Scientist: The target is a CENP-V/GFA domain-containing protein: MHYHGSCHCGTIRFDVEGELTGAMSCNCSICRRKGALLWFVPRGHLRLATPDEQIATYTFNRHLIKHRFCPTCGIHTHGEGVDQQGRAMAAINIRCLDDVDLDAVAVHQYDGRAA

The starting minibinder is: GLPPYEAGPFLAVSPEKAAGMEKAIEDFMEERGITAEELKNYRLTYQDGDRTIILRFIPQPPAEPDSKNPLFQAELLNEDGKVIGFMFVEVR

Backbone model:
């Protein structure tokens, strides 16, 4: 499947390739504030139409994950990091995808507060 | 406040466990003559210490445009059927 996504104001635009069968909802400190529903994909499945320098980045704690968001409207669109094998990964906020029925996507609760 | 915890794209498994699961997947497919197209129809039981993990396979586009190896998202389930993690695997 091929998905189109954006922040609210349109500054960040992107495409994602893959099978969206479920998303993760995490209760850790940043995730409980963002409310993102995360779909993890290899980084090569994410194509940003927006130049990288126009996308804001937040990091904290160990600074291993780039939390990317729109500097204009504040919407978190995706995260960037690596898996344990060093593969580049993205965590897509599926709330930013066009034409996705969010009620039809399985949501898995992850206890990130306890991990 | 809450502990600062990162739940981003990093996976729930160590590199050693990921390698072990990849080997188990390869052995499982070879022993049963399972093709990559068929893998989505199977579940693999994997023993992680005294925990039982069930792997379920979701086909994905190749990781790179020129890759010949089919890619799967392996969802890791506990015995109650809850998704507790995932990893990506290319099958040969």
């Amino acid at each position: 499947m091929h998905y189109h996504g954006s922040c609210h104001c349109g500054t960040i635009r992107f495409d994602v390739e893959g099978e969206l069968t479920g998303a993760m909802s995490c209760n850790c400190s940043i995730c409980r504030r963002k409310g993102a529903l995360l779909w993890f994909v290899p980084r090569g499945h994410l194509r940003l139409a927006t130049p990288d320098e126009q996308i804001a980045t937040y990091t904290f704690n160990r600074h291993l994950i780039k939390h990317r968001f729109c500097p204009t409207c504040g919407i978190h669109t995706h995260g960037e990091g690596v898996d344990q094998q060093g593969r580049a990964m993205a965590a897509i906020n599926i709330r930013c995808l066009d034409d996705v029925d969010l009620d039809a996507v399985a949501v898995h609760q992850y206890d990130g507060r306890a991990a | 406040g809450l502990p600062p915890y990162e739940a981003g794209p990093f996976l729930a498994v160590s590199p050693e466990k990921a390698a072990g699961m990849e080997k188990a997947i390869e052995d499982f497919m070879e022993e049963r003559g399972i093709t990559a197209e068929e893998l989505k129809n199977y579940r693999l039981t994997y023993q992680d210490g005294d925990r039982t993990i069930i792997l379920r396979f979701i086909p994905q586009p190749p990781a790179e445009p020129d890759s010949k190896n089919p890619l799967f998202q392996a969802e890791l389930l506990n015995e109650d059927g809850k998704v507790i993690g995932f990893m990506f695997v290319e099958v040969r």

All structures and outcomes here are computed predictions, not laboratory measurements.

Does changing glycine 8 to glutamate and phenylalanine 28 to leucine make this binder stickier?

Colleague: No, it is predicted to be about equally sticky. Glu8 only grazes target Ile65 and Tyr110, and helix position 28 makes no lasting contact either way. The starting design remains the parent, replaced only when a design improves on it.

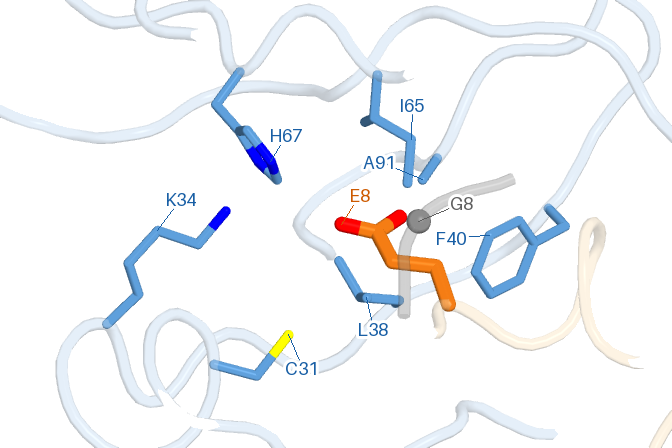
Glycine 8 to glutamate, with target Phe40 and Ile65 (old side chain gray, new orange, target blue). Only one of the repeated predictions is pictured each time, with dashes for its possible hydrogen bonds; the discussion ignores those that don't recur across predictions.

Scientist: What would you anticipate from leucine 2 to arginine, valine 13 to proline and isoleucine 25 to valine?

Colleague: Essentially no change in predicted binding. Positions 2 and 13 only brush the target before and after, and position 25 never engages it.

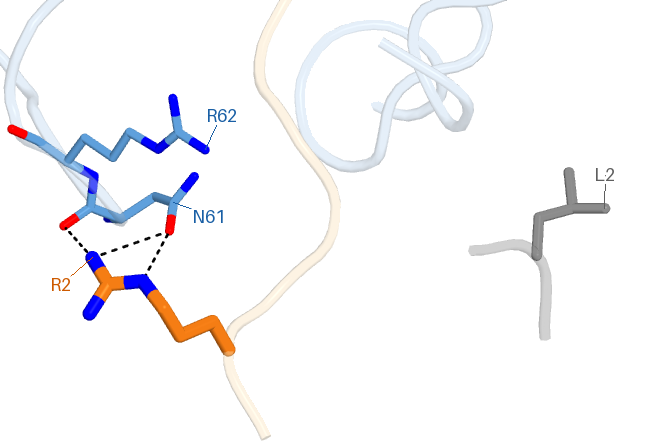
Leucine 2 to arginine, with target Asn61 and Arg62.

Scientist: Which binds more tightly, the parent or a design with valine 13 to leucine and alanine 63 to leucine?

Colleague: The new design, by prediction, so it becomes the parent. Both loop positions previously skimmed the surface; now Leu13 rests against target Gln84 and Leu63 against target Pro42. Longer nonpolar side chains probably close those gaps.

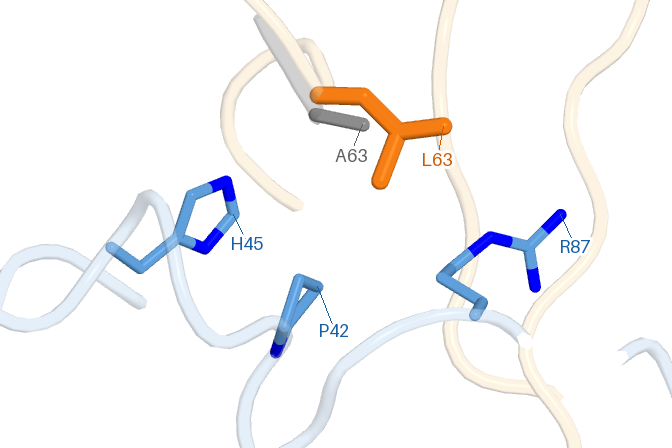
Alanine 63 to leucine, with target Pro42, His45 and Arg87.

Scientist: Do leucine 13 to valine, isoleucine 54 to threonine and leucine 63 to alanine make it stickier?

Colleague: No, less sticky in the prediction. The reversions give up both leucine contacts, while position 54 stays out of the interface.

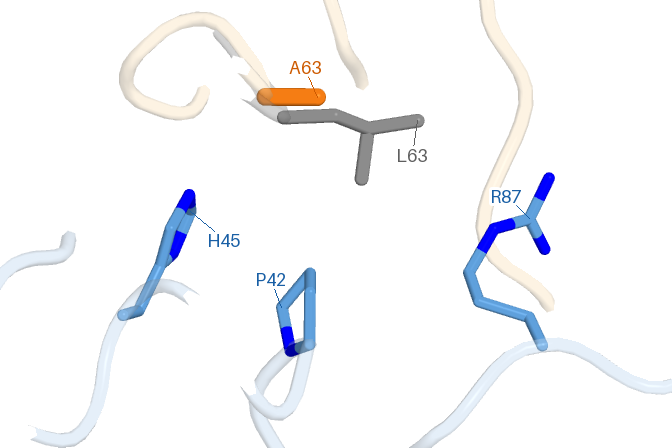
Leucine 63 to alanine, with target Pro42 and His45.

Scientist: What do you expect from proline 4 to serine and tyrosine 5 to alanine?

Colleague: Essentially unchanged computed binding. Pro4's packing against target Asn61 disappears, as does Tyr5's against target Ile65 and His67. Those contacts may be dispensable, or offset by new packing from binder Glu6 and Phe86.

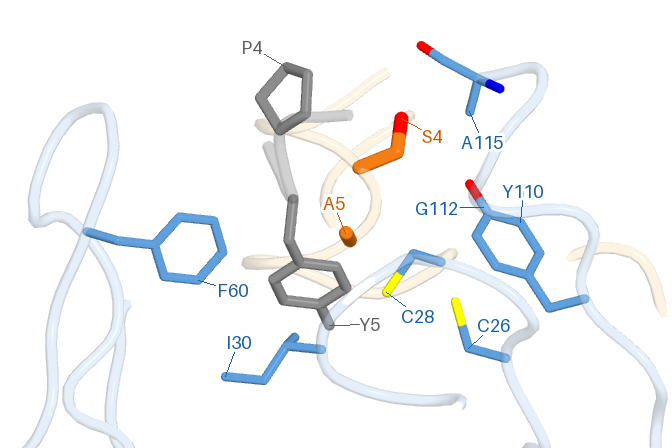
Proline 4 to serine and tyrosine 5 to alanine, with target Cys28 and Phe60.

Scientist: Compare leucine 2 to glutamate plus proline 61 to glutamate with the parent: which binds more tightly?

Colleague: The parent, by a wide predicted margin. Pro61 nestles against target Glu17, Gly18 and His45. Glu61 keeps the backbone hydrogen bond to His45 but loses that packing, and its negative charge probably repels Glu17. Position 2 also loses its hold on target Ser29.

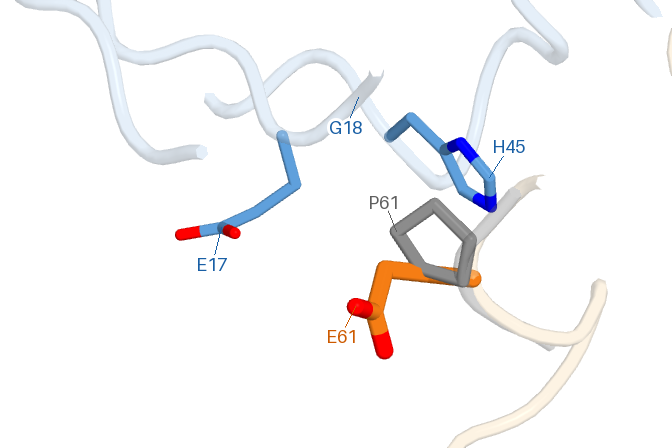
Proline 61 to glutamate, with target Glu17, Gly18 and His45.

Scientist: Is the binder stickier with glutamine 60 to tyrosine and proline 62 to histidine?

Colleague: No, it is predicted to be far less sticky. In the parent, Gln60 hydrogen-bonds to target Glu19's backbone, and Pro62's backbone to target His45. The new design cannot be placed reliably, so its contacts offer no explanation.

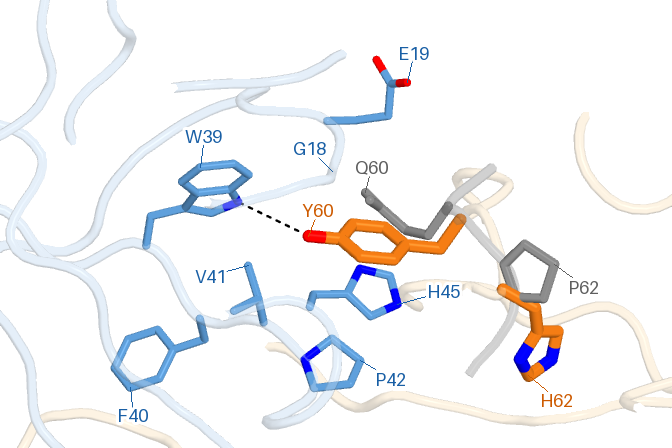
Glutamine 60 to tyrosine and proline 62 to histidine, with target Glu19 and His45.

Scientist: What would alanine 12 to glycine and phenylalanine 86 to leucine do?

Colleague: Improve predicted binding, giving a new parent. Strand residue Phe86 hardly met the target, whereas Leu86 settles against target Phe40, perhaps fitting better than a rigid ring. Gly12 makes little contact but may let its loop adjust, so neither change earns sole credit.

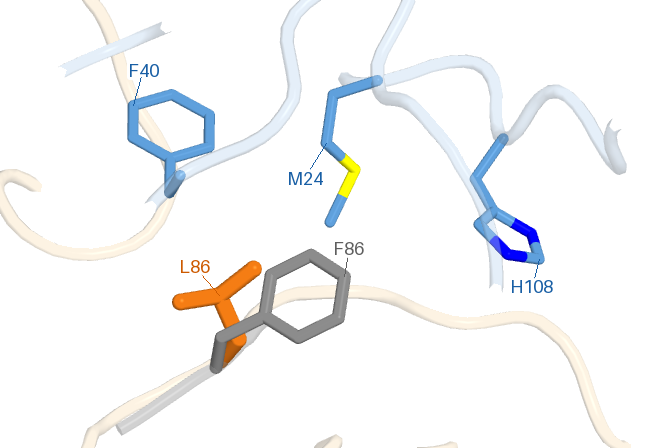
Phenylalanine 86 to leucine, with target Met24 and Phe40.

Scientist: Which holds tighter, the parent or a design with proline 9 to phenylalanine, phenylalanine 10 to methionine and arginine 32 to asparagine?

Colleague: The new design is expected to, and becomes the parent. Pro9 lay against target Phe40 alone; Phe9 also reaches target Ile65, Glu80, Gly81, Val82, Met89 and Ala91, plausibly burying a largely hydrophobic patch. Met10 loses Phe10's packing but keeps its backbone hydrogen bond to target Gln84. Position 32 makes no stable contact.

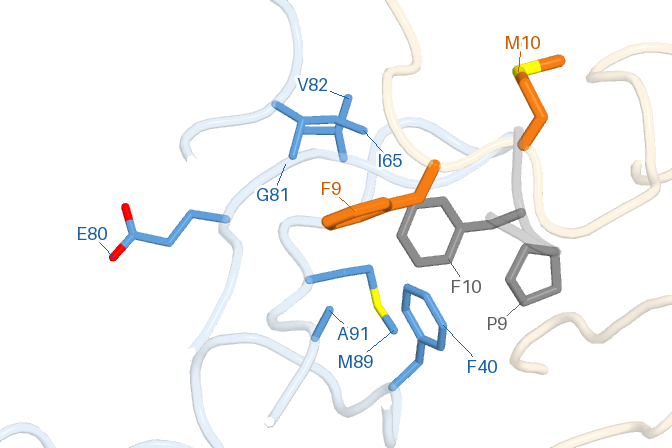
Proline 9 to phenylalanine and phenylalanine 10 to methionine, with target Phe40, Ile65 and Met89.

Scientist: Do glutamine 60 to methionine and leucine 86 to phenylalanine make it stickier?

Colleague: No, much less sticky, as modelled. Methionine cannot replace the glutamine amide's hydrogen bond to target Glu19's backbone, and the packing there goes too. Phe86 keeps Leu86's contacts and adds target Phe40, so position 60 seems the likelier cause.

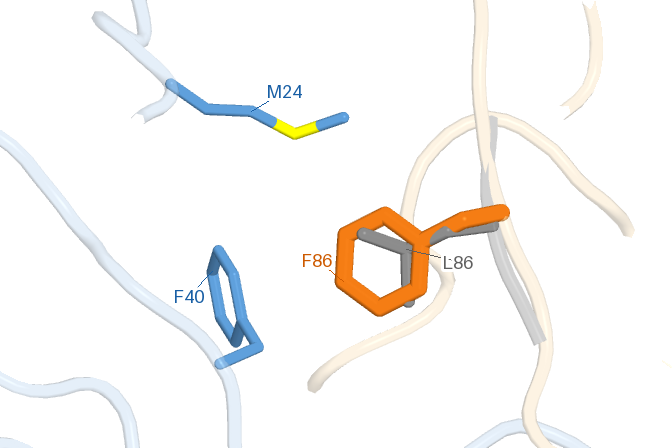
Leucine 86 to phenylalanine, with target Met24 and Phe40.

Scientist: What would you anticipate from glutamate 6 to glutamine and phenylalanine 9 to valine?

Colleague: A decline in predicted binding. Position 6 still leans on target Leu64, but valine seems too short for the patch Phe9 covered. Backbone hydrogen bonds from binder Gly12 and Leu86 also vanish.

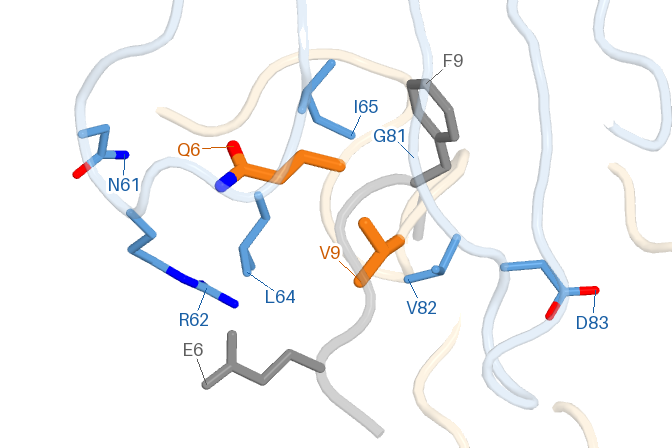
Glutamate 6 to glutamine and phenylalanine 9 to valine, with target Leu64 and Val82.

Scientist: Compare leucine 63 to methionine plus glutamate 75 to aspartate with the parent: which is tighter?

Colleague: Neither; the predictions look equivalent. Met63, similarly nonpolar, meets target Pro42 and Arg87 as leucine did, and position 75 loses only glancing contacts.

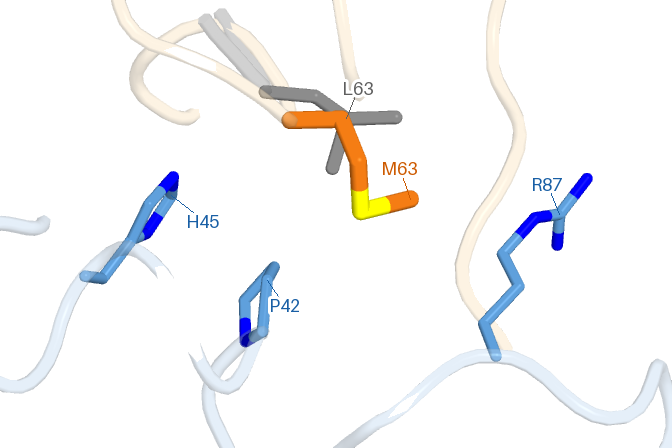
Leucine 63 to methionine, with target Pro42 and Arg87.

Scientist: Is it stickier with glutamate 6 to aspartate, glycine 8 to aspartate and lysine 82 to phenylalanine?

Colleague: No, it is computed to be less sticky. The shorter Asp6 trades target Leu64 for Ile65, while positions 8 and 82 lose their faint contacts. Binder Phe9 also slips off target Val82, which may contribute.

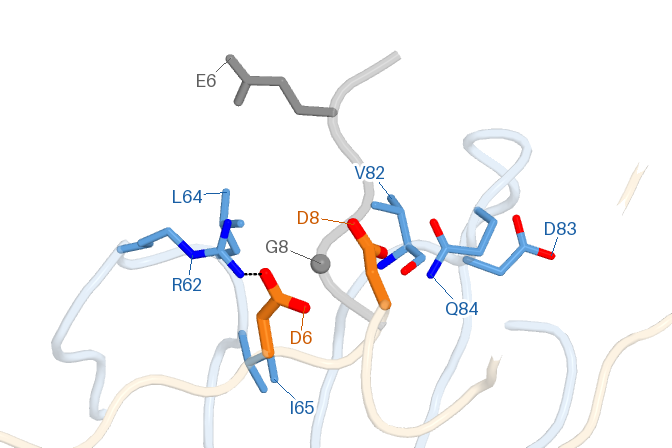
Glutamate 6 and glycine 8 each to aspartate, with target Leu64, Ile65 and Val82.

Scientist: What do you expect from tyrosine 5 to phenylalanine, phenylalanine 9 to tyrosine and valine 83 to lysine?

Colleague: A large predicted decline, with the binder shifting position. Tyr9 leaves the hydrophobic patch for target Met24, perhaps because its hydroxyl is costly to bury. Previously idle position 5 now meets target Phe40. Lys83 still contacts target His108, though its charge could matter too.

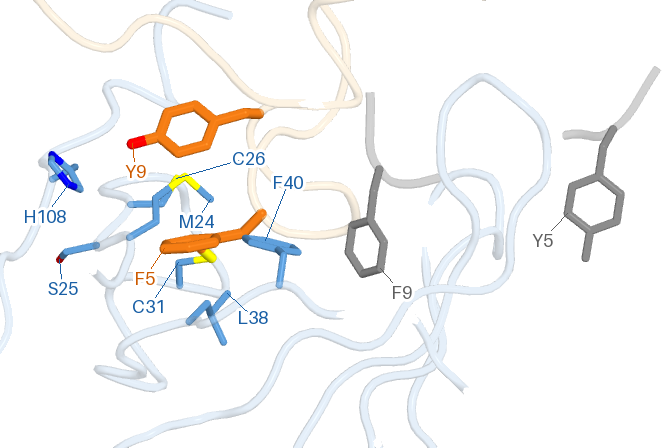
Tyrosine 5 to phenylalanine and phenylalanine 9 to tyrosine, with target Met24 and Phe40.

Scientist: Which binds more tightly, the parent or a design with leucine 11 to methionine, leucine 13 to tyrosine and isoleucine 84 to alanine?

Colleague: The parent, by prediction. Position 11 exchanges target Phe40 for Met24 and Tyr110. Tyr13 gains a backbone hydrogen bond to target Gln84 while binder Leu86 loses its own, and position 84 stays peripheral. These trades don't clearly explain the decline.

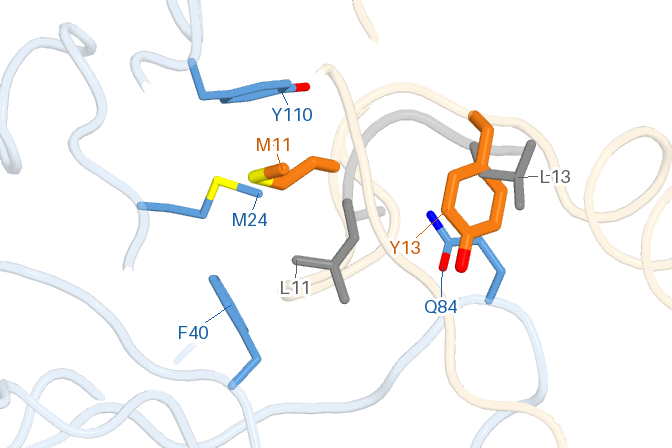
Leucine 11 to methionine and leucine 13 to tyrosine, with target Phe40, Gln84 and Tyr110.

Scientist: Do tyrosine 5 to threonine, glycine 8 to asparagine and valine 83 to arginine make it stickier?

Colleague: No, far less sticky in the prediction. Positions 5 and 8 make little or no contact either way, and Arg83 stays against target His108. However, binder Gly12 loses its hydrogen bond to target Tyr110, and binder Leu86 its packing against target Met24, suggesting indirect disruption.

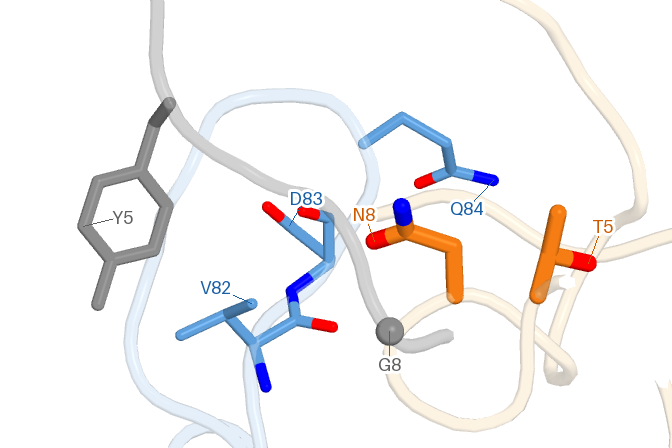
Tyrosine 5 to threonine and glycine 8 to asparagine, with target Asp83.

Scientist: Which design comes out best overall?

Colleague: The one carrying Phe9, Met10, Gly12, Leu13, Asn32, Leu63 and Leu86, with a confidently modelled interface and far better predicted binding than the start: GLPPYEAGFMLGLSPEKAAGMEKAIEDFMEENGITAEELKNYRLTYQDGDRTIILRFIPQPPLEPDSKNPLFQAELLNEDGKVIGLMFVEVR

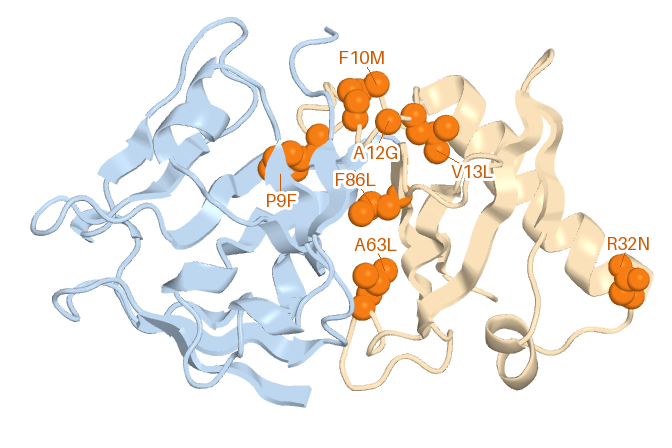
The final complex, with the target pale blue, the binder pale orange and changed side chains as orange spheres.

Scientist: So what does this target want from a binder?

Colleague: The predictions favor hydrophobic side chains around target Phe40 and Met24: phenylalanine at binder positions 9 and 88, and leucine at 11 and 86. Leucine or methionine suits position 63, against target Pro42. They also favor keeping binder Gln60, Pro61 and Pro62 beside target Glu19 and His45, along with backbone hydrogen bonds from positions 10 and 86 to target Gln84, and from 12 to target Tyr110.

They disfavor valine or tyrosine at binder position 9, methionine or tyrosine at 60, a negative charge at 61, and possibly positive charges at 83. Each of those came with other changes, so the individual blame remains an inference.